A phenylalanine on a helix of ribosomal protein L6 from Ochrophyta was the landmark of this site, with side chains from all three helices of a 72-residue minibinder gathered around it.

Target sequence: MSKIGKKPIKIVTNTKIEVDQNCNQIKIEGKHGSLSKTFLKIVSFKIESNELIVSLNESTKFGRSYYGLVRNLIQNMVTGVSTQFSKSLIAEGVGYKFQVDNGFLILNIGFTHPIKLEIPKELAVKLVSSTKILITGISKEYVGLYASKIRAFRPPEPYKGKGIMYENEIIRRKAGKTGR

Starting binder: DREAYEKAFEKARKAVAEEAEYLKSMSDEEIEELLEQAEEVVIANPDPDNLFILKAIAYLELLQEIKEERNQ

Here is the predicted structure of the unmutated complex.
């Protein structure tokens, strides 16, 4: 069985992509900065006319799954350096609020003391209101990780809707567990 | 629909389980890199009804089991 190439991944033309074949590393530079990532040699890369060509070196089920994962990660890198990603969090509950103070995010979410979190230098946090923040950065993954870390302190309750939630998160009110 | 979601996730688990011996043959470094990449995909895409994301979650589960077994 020969190696089967996939359709090229179209990349935003205002980005610069560098391939390091030795360590299978991709570096993507754009308007808002640069990102780099190393991938398993199950895939290989080359650049043609501002298109990144990703080739699958294995004809296995895992290889095909990994190709999809790589494609997703690279697409996020291209978009992130070009336009950035953002995610909004909303705090719902009596007395729940966000504060941003000199590189720190402060959560008042029902604990005895406020939670104080350092804001990574790769991210920006904007206080949209006392109950809403906007997290912005070039790495979708870093934005997502920080947002999920904040949400995890008080995930939304299914019955009262109290907690920290993503702006577009649907809080389903359950009928309860199976019962009579 | 919850039933459709559970069926999709079970399909993802079965597909990943078929690759268990392949994954167990990977080096510690390859396991760690794959874990990091799968976590990044899941965190970046919180929509659980996407089969690709469900497969990433299933890989996280199996890879974490393999890592724990190697540390014993």
């Amino acid at each position: 069985m020969s190696k089967i190439g996939k359709k090229p991944i179209k990349i935003v033309t205002n980005t610069k992509i560098e391939v390091d074949q030795n360590c299978n590393q991709i570096k993507i530079e754009g308007k808002h900065g640069s990102l780099s990532k190393t991938f398993l040699k199950i895939v290989s890369f080359k650049i043609e006319s501002n298109e990144l060509i990703v080739s699958l070196n294995e004809s296995t089920k895992f290889g095909r799954s990994y190709y999809g994962l790589v494609r997703n990660l690279i697409q996020n890198m291209v978009t992130g350096v070009s336009t950035q990603f953002s995610k909004s969090l909303i705090a719902e509950g009596v007395g729940y609020k966000f504060q941003v103070d000199n590189g720190f995010l402060i959560l008042n979410i029902g604990f005895t003391h406020p939670i104080k979190l350092e804001i990574p230098k790769e991210l920006a946090v904007k206080l949209v209101s006392s109950t809403k923040i906007l997290i912005t950065g070039i790495s979708k993954e870093y934005v997502g990780l920080y947002a999920s870390k904040i949400r995890a302190f008080r995930p939304p309750e299914p019955y009262k809707g109290k907690g920290i939630m993503y702006e577009n998160e649907i809080i389903r009110r359950k009928a309860g567990k199976t019962g009579r | 629909d919850r039933e459709a979601y559970e069926k999709a996730f079970e399909k993802a688990r079965k597909a990943v389980a078929e690759e268990a011996e392949y994954l167990k043959s990977m080096s510690d470094e390859e396991i760690e890199e794959l874990l990091e990449q799968a976590e990044e995909v899941v965190i970046a895409n919180p929509d659980p009804d996407n089969l690709f994301i469900l497969k990433a979650i299933a890989y996280l589960e199996l890879l974490q089991e393999i890592k724990e077994e190697r540390n014993q």

That phenylalanine, F62, met the binder's E19, Y22, L23, M26, L34 and Y59. The binder's second helix ran from the target's L40 past Y66, L69 and L73 to E141 and L145. Every structure and binding outcome here was computed, and none was measured. Each trial was compared with the working design, the best up to that point, and mutations were carried forward only if they improved on it.

## Trial 1: E33I

Where E33I was made, the binder's predicted affinity climbed steeply. On the second helix, both the old glutamate and the new isoleucine lay against the target's L40. The partner was the same, so the gain probably came from covering a leucine with a hydrophobic side chain instead of a charged one. I33 entered the working design.

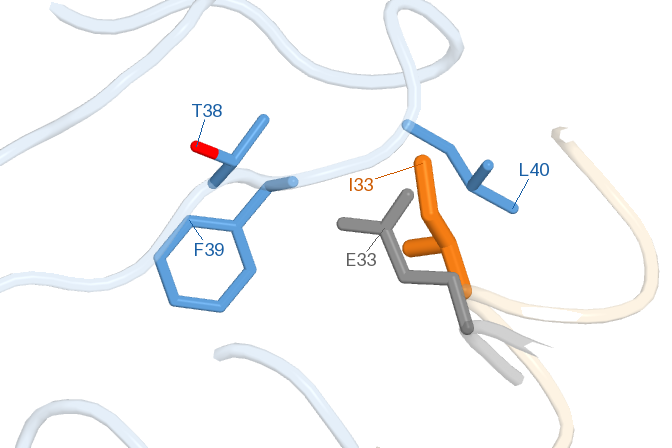
E33I beside the target's T38, F39 and L40, with the old side chain gray, the new one orange and target residues blue. Each close-up shows one of several predicted models, with close polar atoms joined by dashes; only those that persist from model to model count as bonds in the text.

## Trial 2: Q37N+E40A

With Q37N+E40A, the binder was expected to bind more avidly. The shorter N37 kept the glutamine's hydrogen bonds to the target's Y66 and T38 backbone. A40 gave up a salt bridge with the target's K37 but also removed a negative charge near its E141. The binder's I33 now reached T38 and F39 too. A closer fit or less repulsion could explain the gain, though neither mutation was tested alone. Both were kept.

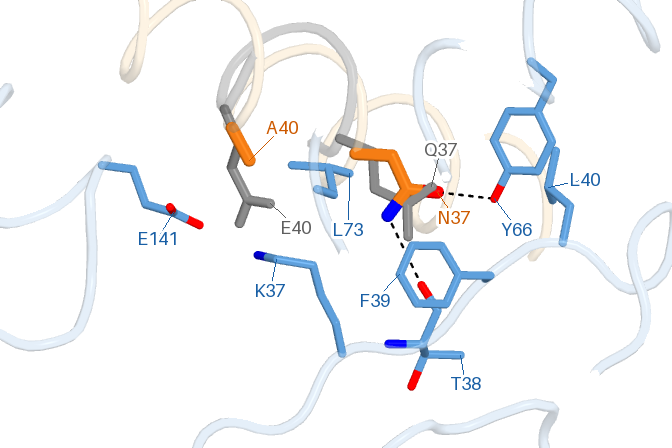
Q37N+E40A among the target's K37, T38, Y66, L73 and E141.

## Trial 3: M26Q+V41I

Following M26Q+V41I, the modelled complex showed severely impaired binding. The binder's loop residue M26 had rested on the target's F62, and V41 on L69 and L73. The binder shifted, leaving Q26 grazing R151 and R172 and I41 without a steady partner. Either a polar group beside F62 or extra bulk between the leucines might have been responsible. The pair was discarded.

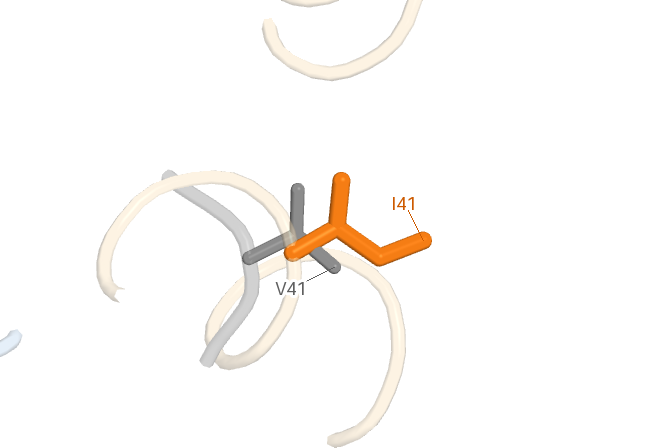
V41I, with the old binder laid onto the new pose and no target residue near enough to draw.

## Trial 4: I43N

I43N probably improved binding, according to the prediction. Near the end of the second helix, asparagine retained isoleucine's contacts with the target's E141 and L145 and added a backbone-to-backbone hydrogen bond with L145. The binder's P46 also settled against G144. Since the new bond involved no side chain, asparagine may have helped by letting the main chain sit differently. N43 joined the working design.

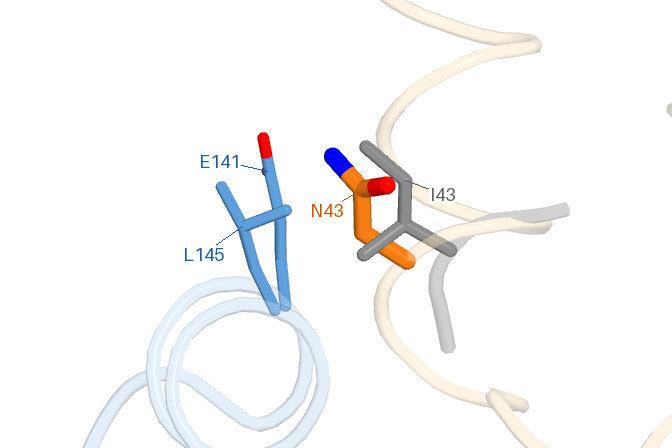
I43N beside the target's E141 and L145.

## Trial 5: F52N

Against the working design, F52N was predicted to be equivalent. The third-helix phenylalanine had covered the target's G68, L69 and N72, whereas asparagine made no lasting contact. The binder's N43 lost its backbone bond, but D47 gained a salt bridge with the target's K87 and P48 met Y166 and E169, perhaps in compensation. F52 stayed.

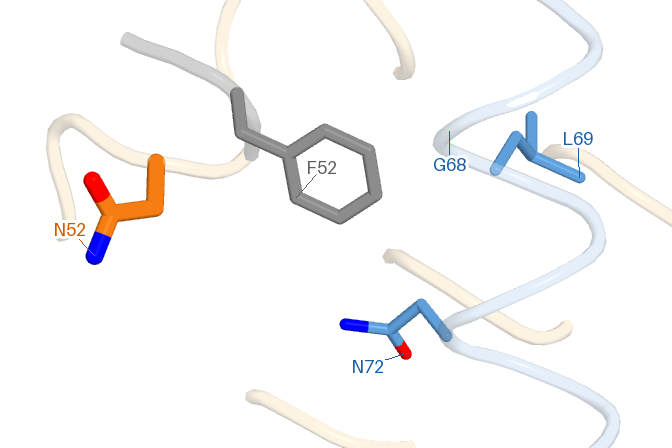
F52N near the target's G68, L69 and N72.

## Trial 6: F9M+I33E

Where F9M+I33E was made, computed affinity fell sharply. The variant could not be placed on the target with confidence, so its contacts were unknown. The binder's F9 had no steady target partner, while I33 had covered T38, F39 and L40. Given trial 1, the restored glutamate was the likelier cause, although F9M might have disturbed the binder's fold. Neither was kept.

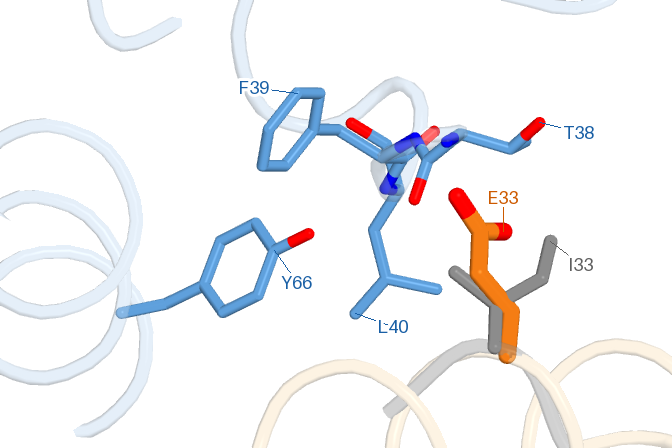
I33E, laid onto the earlier pose, beside the target's T38, F39, L40 and Y66.

## Trial 7: E39R

With E39R, the binder was expected to bind much as before. Neither side chain at this second-helix position held a target contact, which probably explained why reversing the charge mattered little. Elsewhere, salt bridges formed with the target's K37 and K87 while the binder's F52 lost some packing. E39 remained.

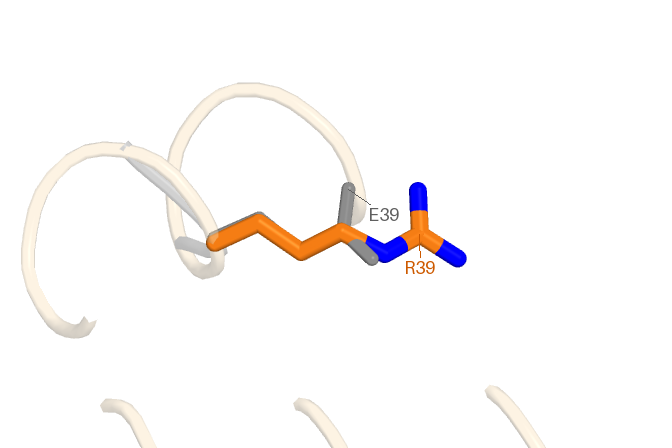
E39R, with no target residue close enough to draw.

## Trial 8: E36D

Following E36D, predicted binding was essentially unchanged. On the second helix, aspartate formed a salt bridge with the target's K37, where glutamate had lacked a steady partner. Surface ion pairs compete with water and often yield little, as may have happened here. The mutation was not adopted.

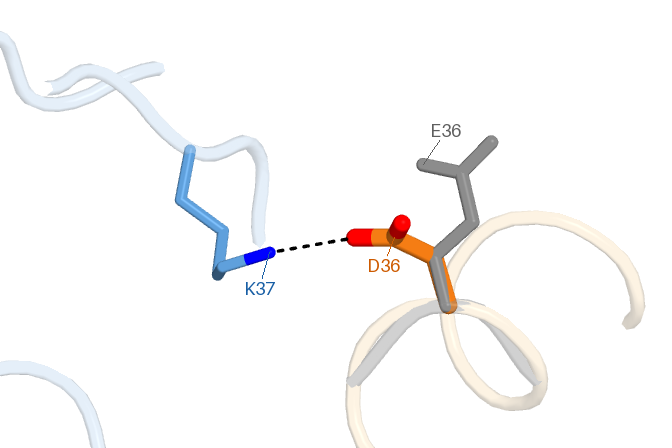
E36D beside the target's K37.

## Trial 9: D1N+A15S

D1N+A15S probably made no difference to modelled binding. The binder's first residue only brushed the target's R172 in either form. On the first helix, S15 hydrogen-bonded to the target's K61, which alanine had merely skimmed, but the pair brought no net benefit and was left out.

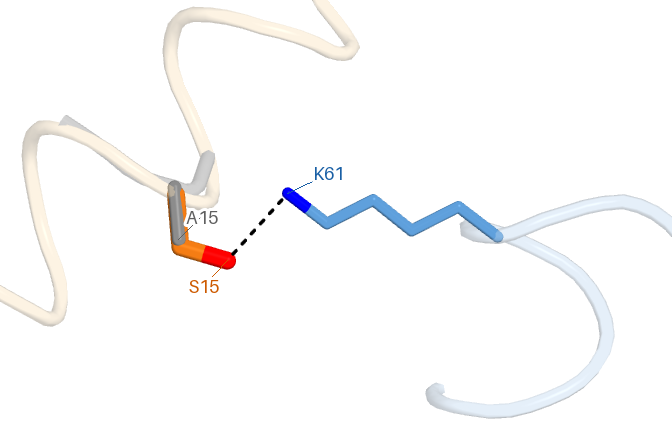
A15S beside the target's K61.

## Trial 10: E18D+Y22E

Compared with the working design, E18D+Y22E came out level in predicted affinity. On the first helix, D18 preserved the salt bridge with the target's K61. E22 still touched F62 and exchanged tyrosine's hydrogen bond to E58 for one to T60, while bringing its charge near E58. Gains and losses may have cancelled, and neither mutation was retained.

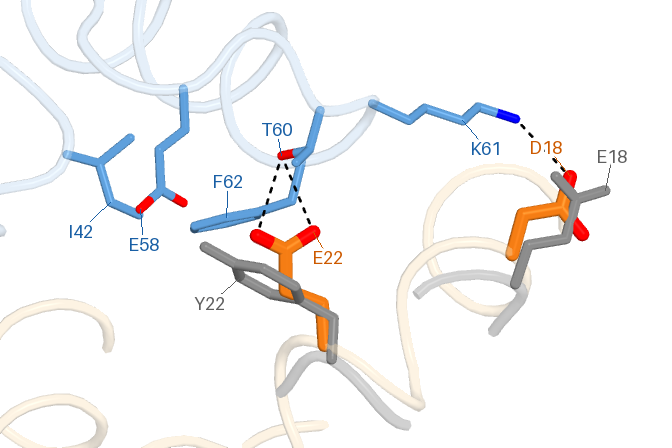
E18D+Y22E near the target's E58, T60, K61 and F62.

## Trial 11: E19Q

Where E19Q was made, computed affinity was preserved. Glutamine stayed against the target's F62, hydrogen-bonded to its backbone and reached K61, while the binder's K55 lost its bond to S65. The charge at this first-helix position seemed dispensable, but with nothing gained, E19 stayed.

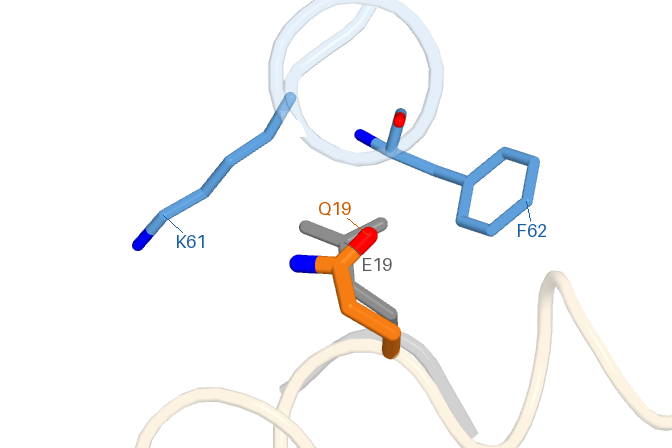
E19Q beside the target's K61 and F62.

## Trial 12: M26I+D47V

With M26I+D47V, the binder was predicted to hold the target about as well as before. Both positions lay in loops. I26 lost methionine's contacts with the target's L40 and F62, while V47 touched Y166 as aspartate had. M26 thus appeared replaceable, at least in this pairing, which hinted that its lost contact alone did not explain trial 3. Both mutations were set aside.

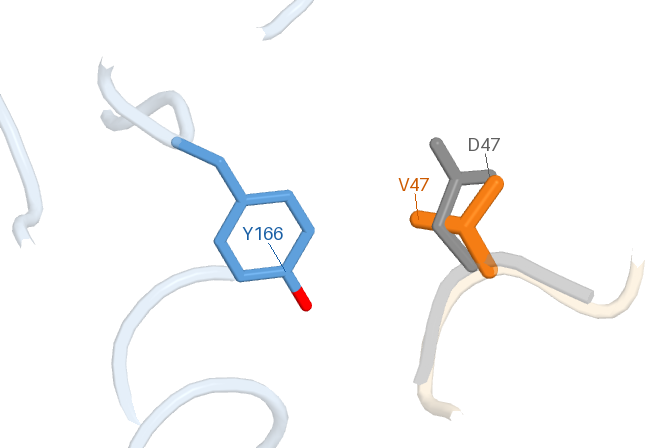
D47V beside the target's Y166.

## Trial 13: E19Y+A44W

Following E19Y+A44W, the complex showed far weaker predicted binding. Y19 extended from the target's F62 to K61 and S65. W44 touched F85, K87 and V143 as well as alanine's partner K140, and bonded through its backbone to K87. Meanwhile the binder's K55 and Y59 left S65, and P46 left K87. Those losses also occurred in neutral trials, so the contacts did not explain the drop, though bulky rings may have strained the fit. The pair was rejected.

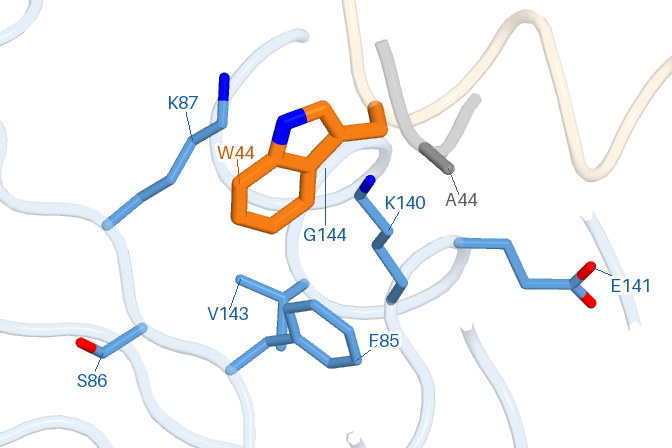
A44W among the target's F85, K87, K140 and V143.

## Trial 14: Y22D

Y22D probably left computed binding where it was. Aspartate still touched the target's F62 but lost the hydrogen bond to E58. In line with trial 10, neither that bond nor an aromatic ring seemed necessary here. Y22 stayed in the working design.

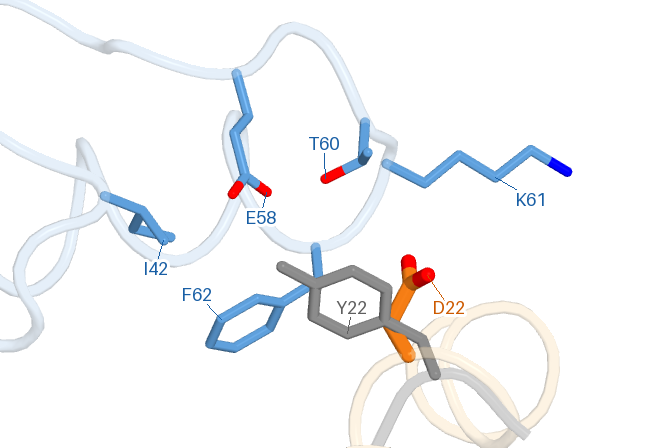
Y22D near the target's E58, T60 and F62.

## Trial 15: K55E

Set against the working design, K55E was predicted to bind equally well. Lysine on the third helix had hydrogen-bonded to the target's S65, which glutamate only grazed. Other contacts came and went, including a new salt bridge from the binder's D47 to K87. The S65 bond appeared expendable, and the mutation was not taken forward.

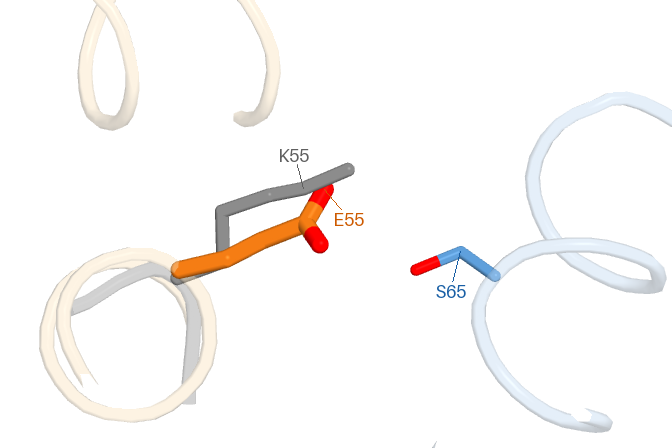
K55E beside the target's S65.

## Trial 16: R2S

Where R2S was made, predicted affinity held steady. At the start of the first helix, arginine had leaned against the target's K174 despite their like charges. Serine removed the repulsion and most of the contact, which may have balanced out. R2 remained.

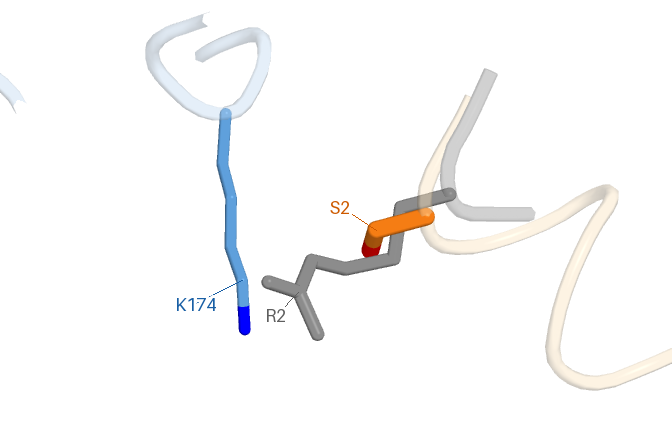
R2S near the target's K174.

## The final design and the site's preferences

The best design overall carried E33I+Q37N+E40A+I43N. Its interface was modelled with confidence, and it was predicted to bind far better than the starting binder.

Final binder: DREAYEKAFEKARKAVAEEAEYLKSMSDEEIEILLENAEAVVNANPDPDNLFILKAIAYLELLQEIKEERNQ

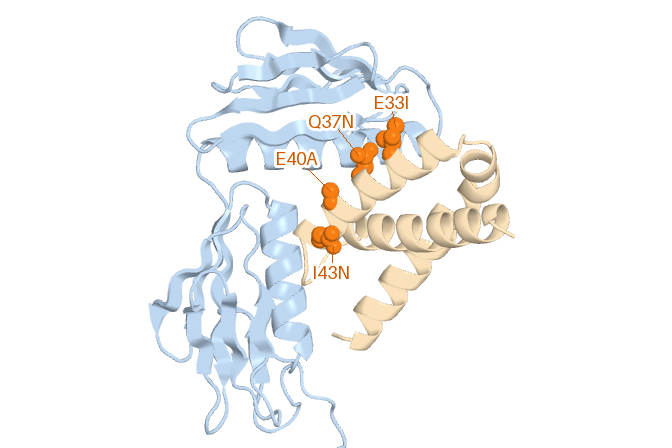
The final complex, with the target pale blue, the binder pale orange and side chains that differ from the start as orange spheres.

Every gain came from the binder's second helix. Above all, the predictions favored a hydrophobic side chain at 33, over the target's T38, F39 and L40. They also favored, as a pair, a short amide at 37 bonding to T38 and Y66 and a small uncharged residue at 40 beside E141. Asparagine was preferred at 43, where the backbone met L145. The binder's L34 and V41 covered nearby hydrophobic surface, though neither was tested alone.

Around the target's F62, K61 and S65, the models tolerated several polar substitutions, and extra hydrogen bonds or surface salt bridges did not reliably help. They argued most clearly against glutamate at binder position 33. They also disfavored a polar residue at 26 combined with a larger one at 41, and large aromatics at 19 and 44 together.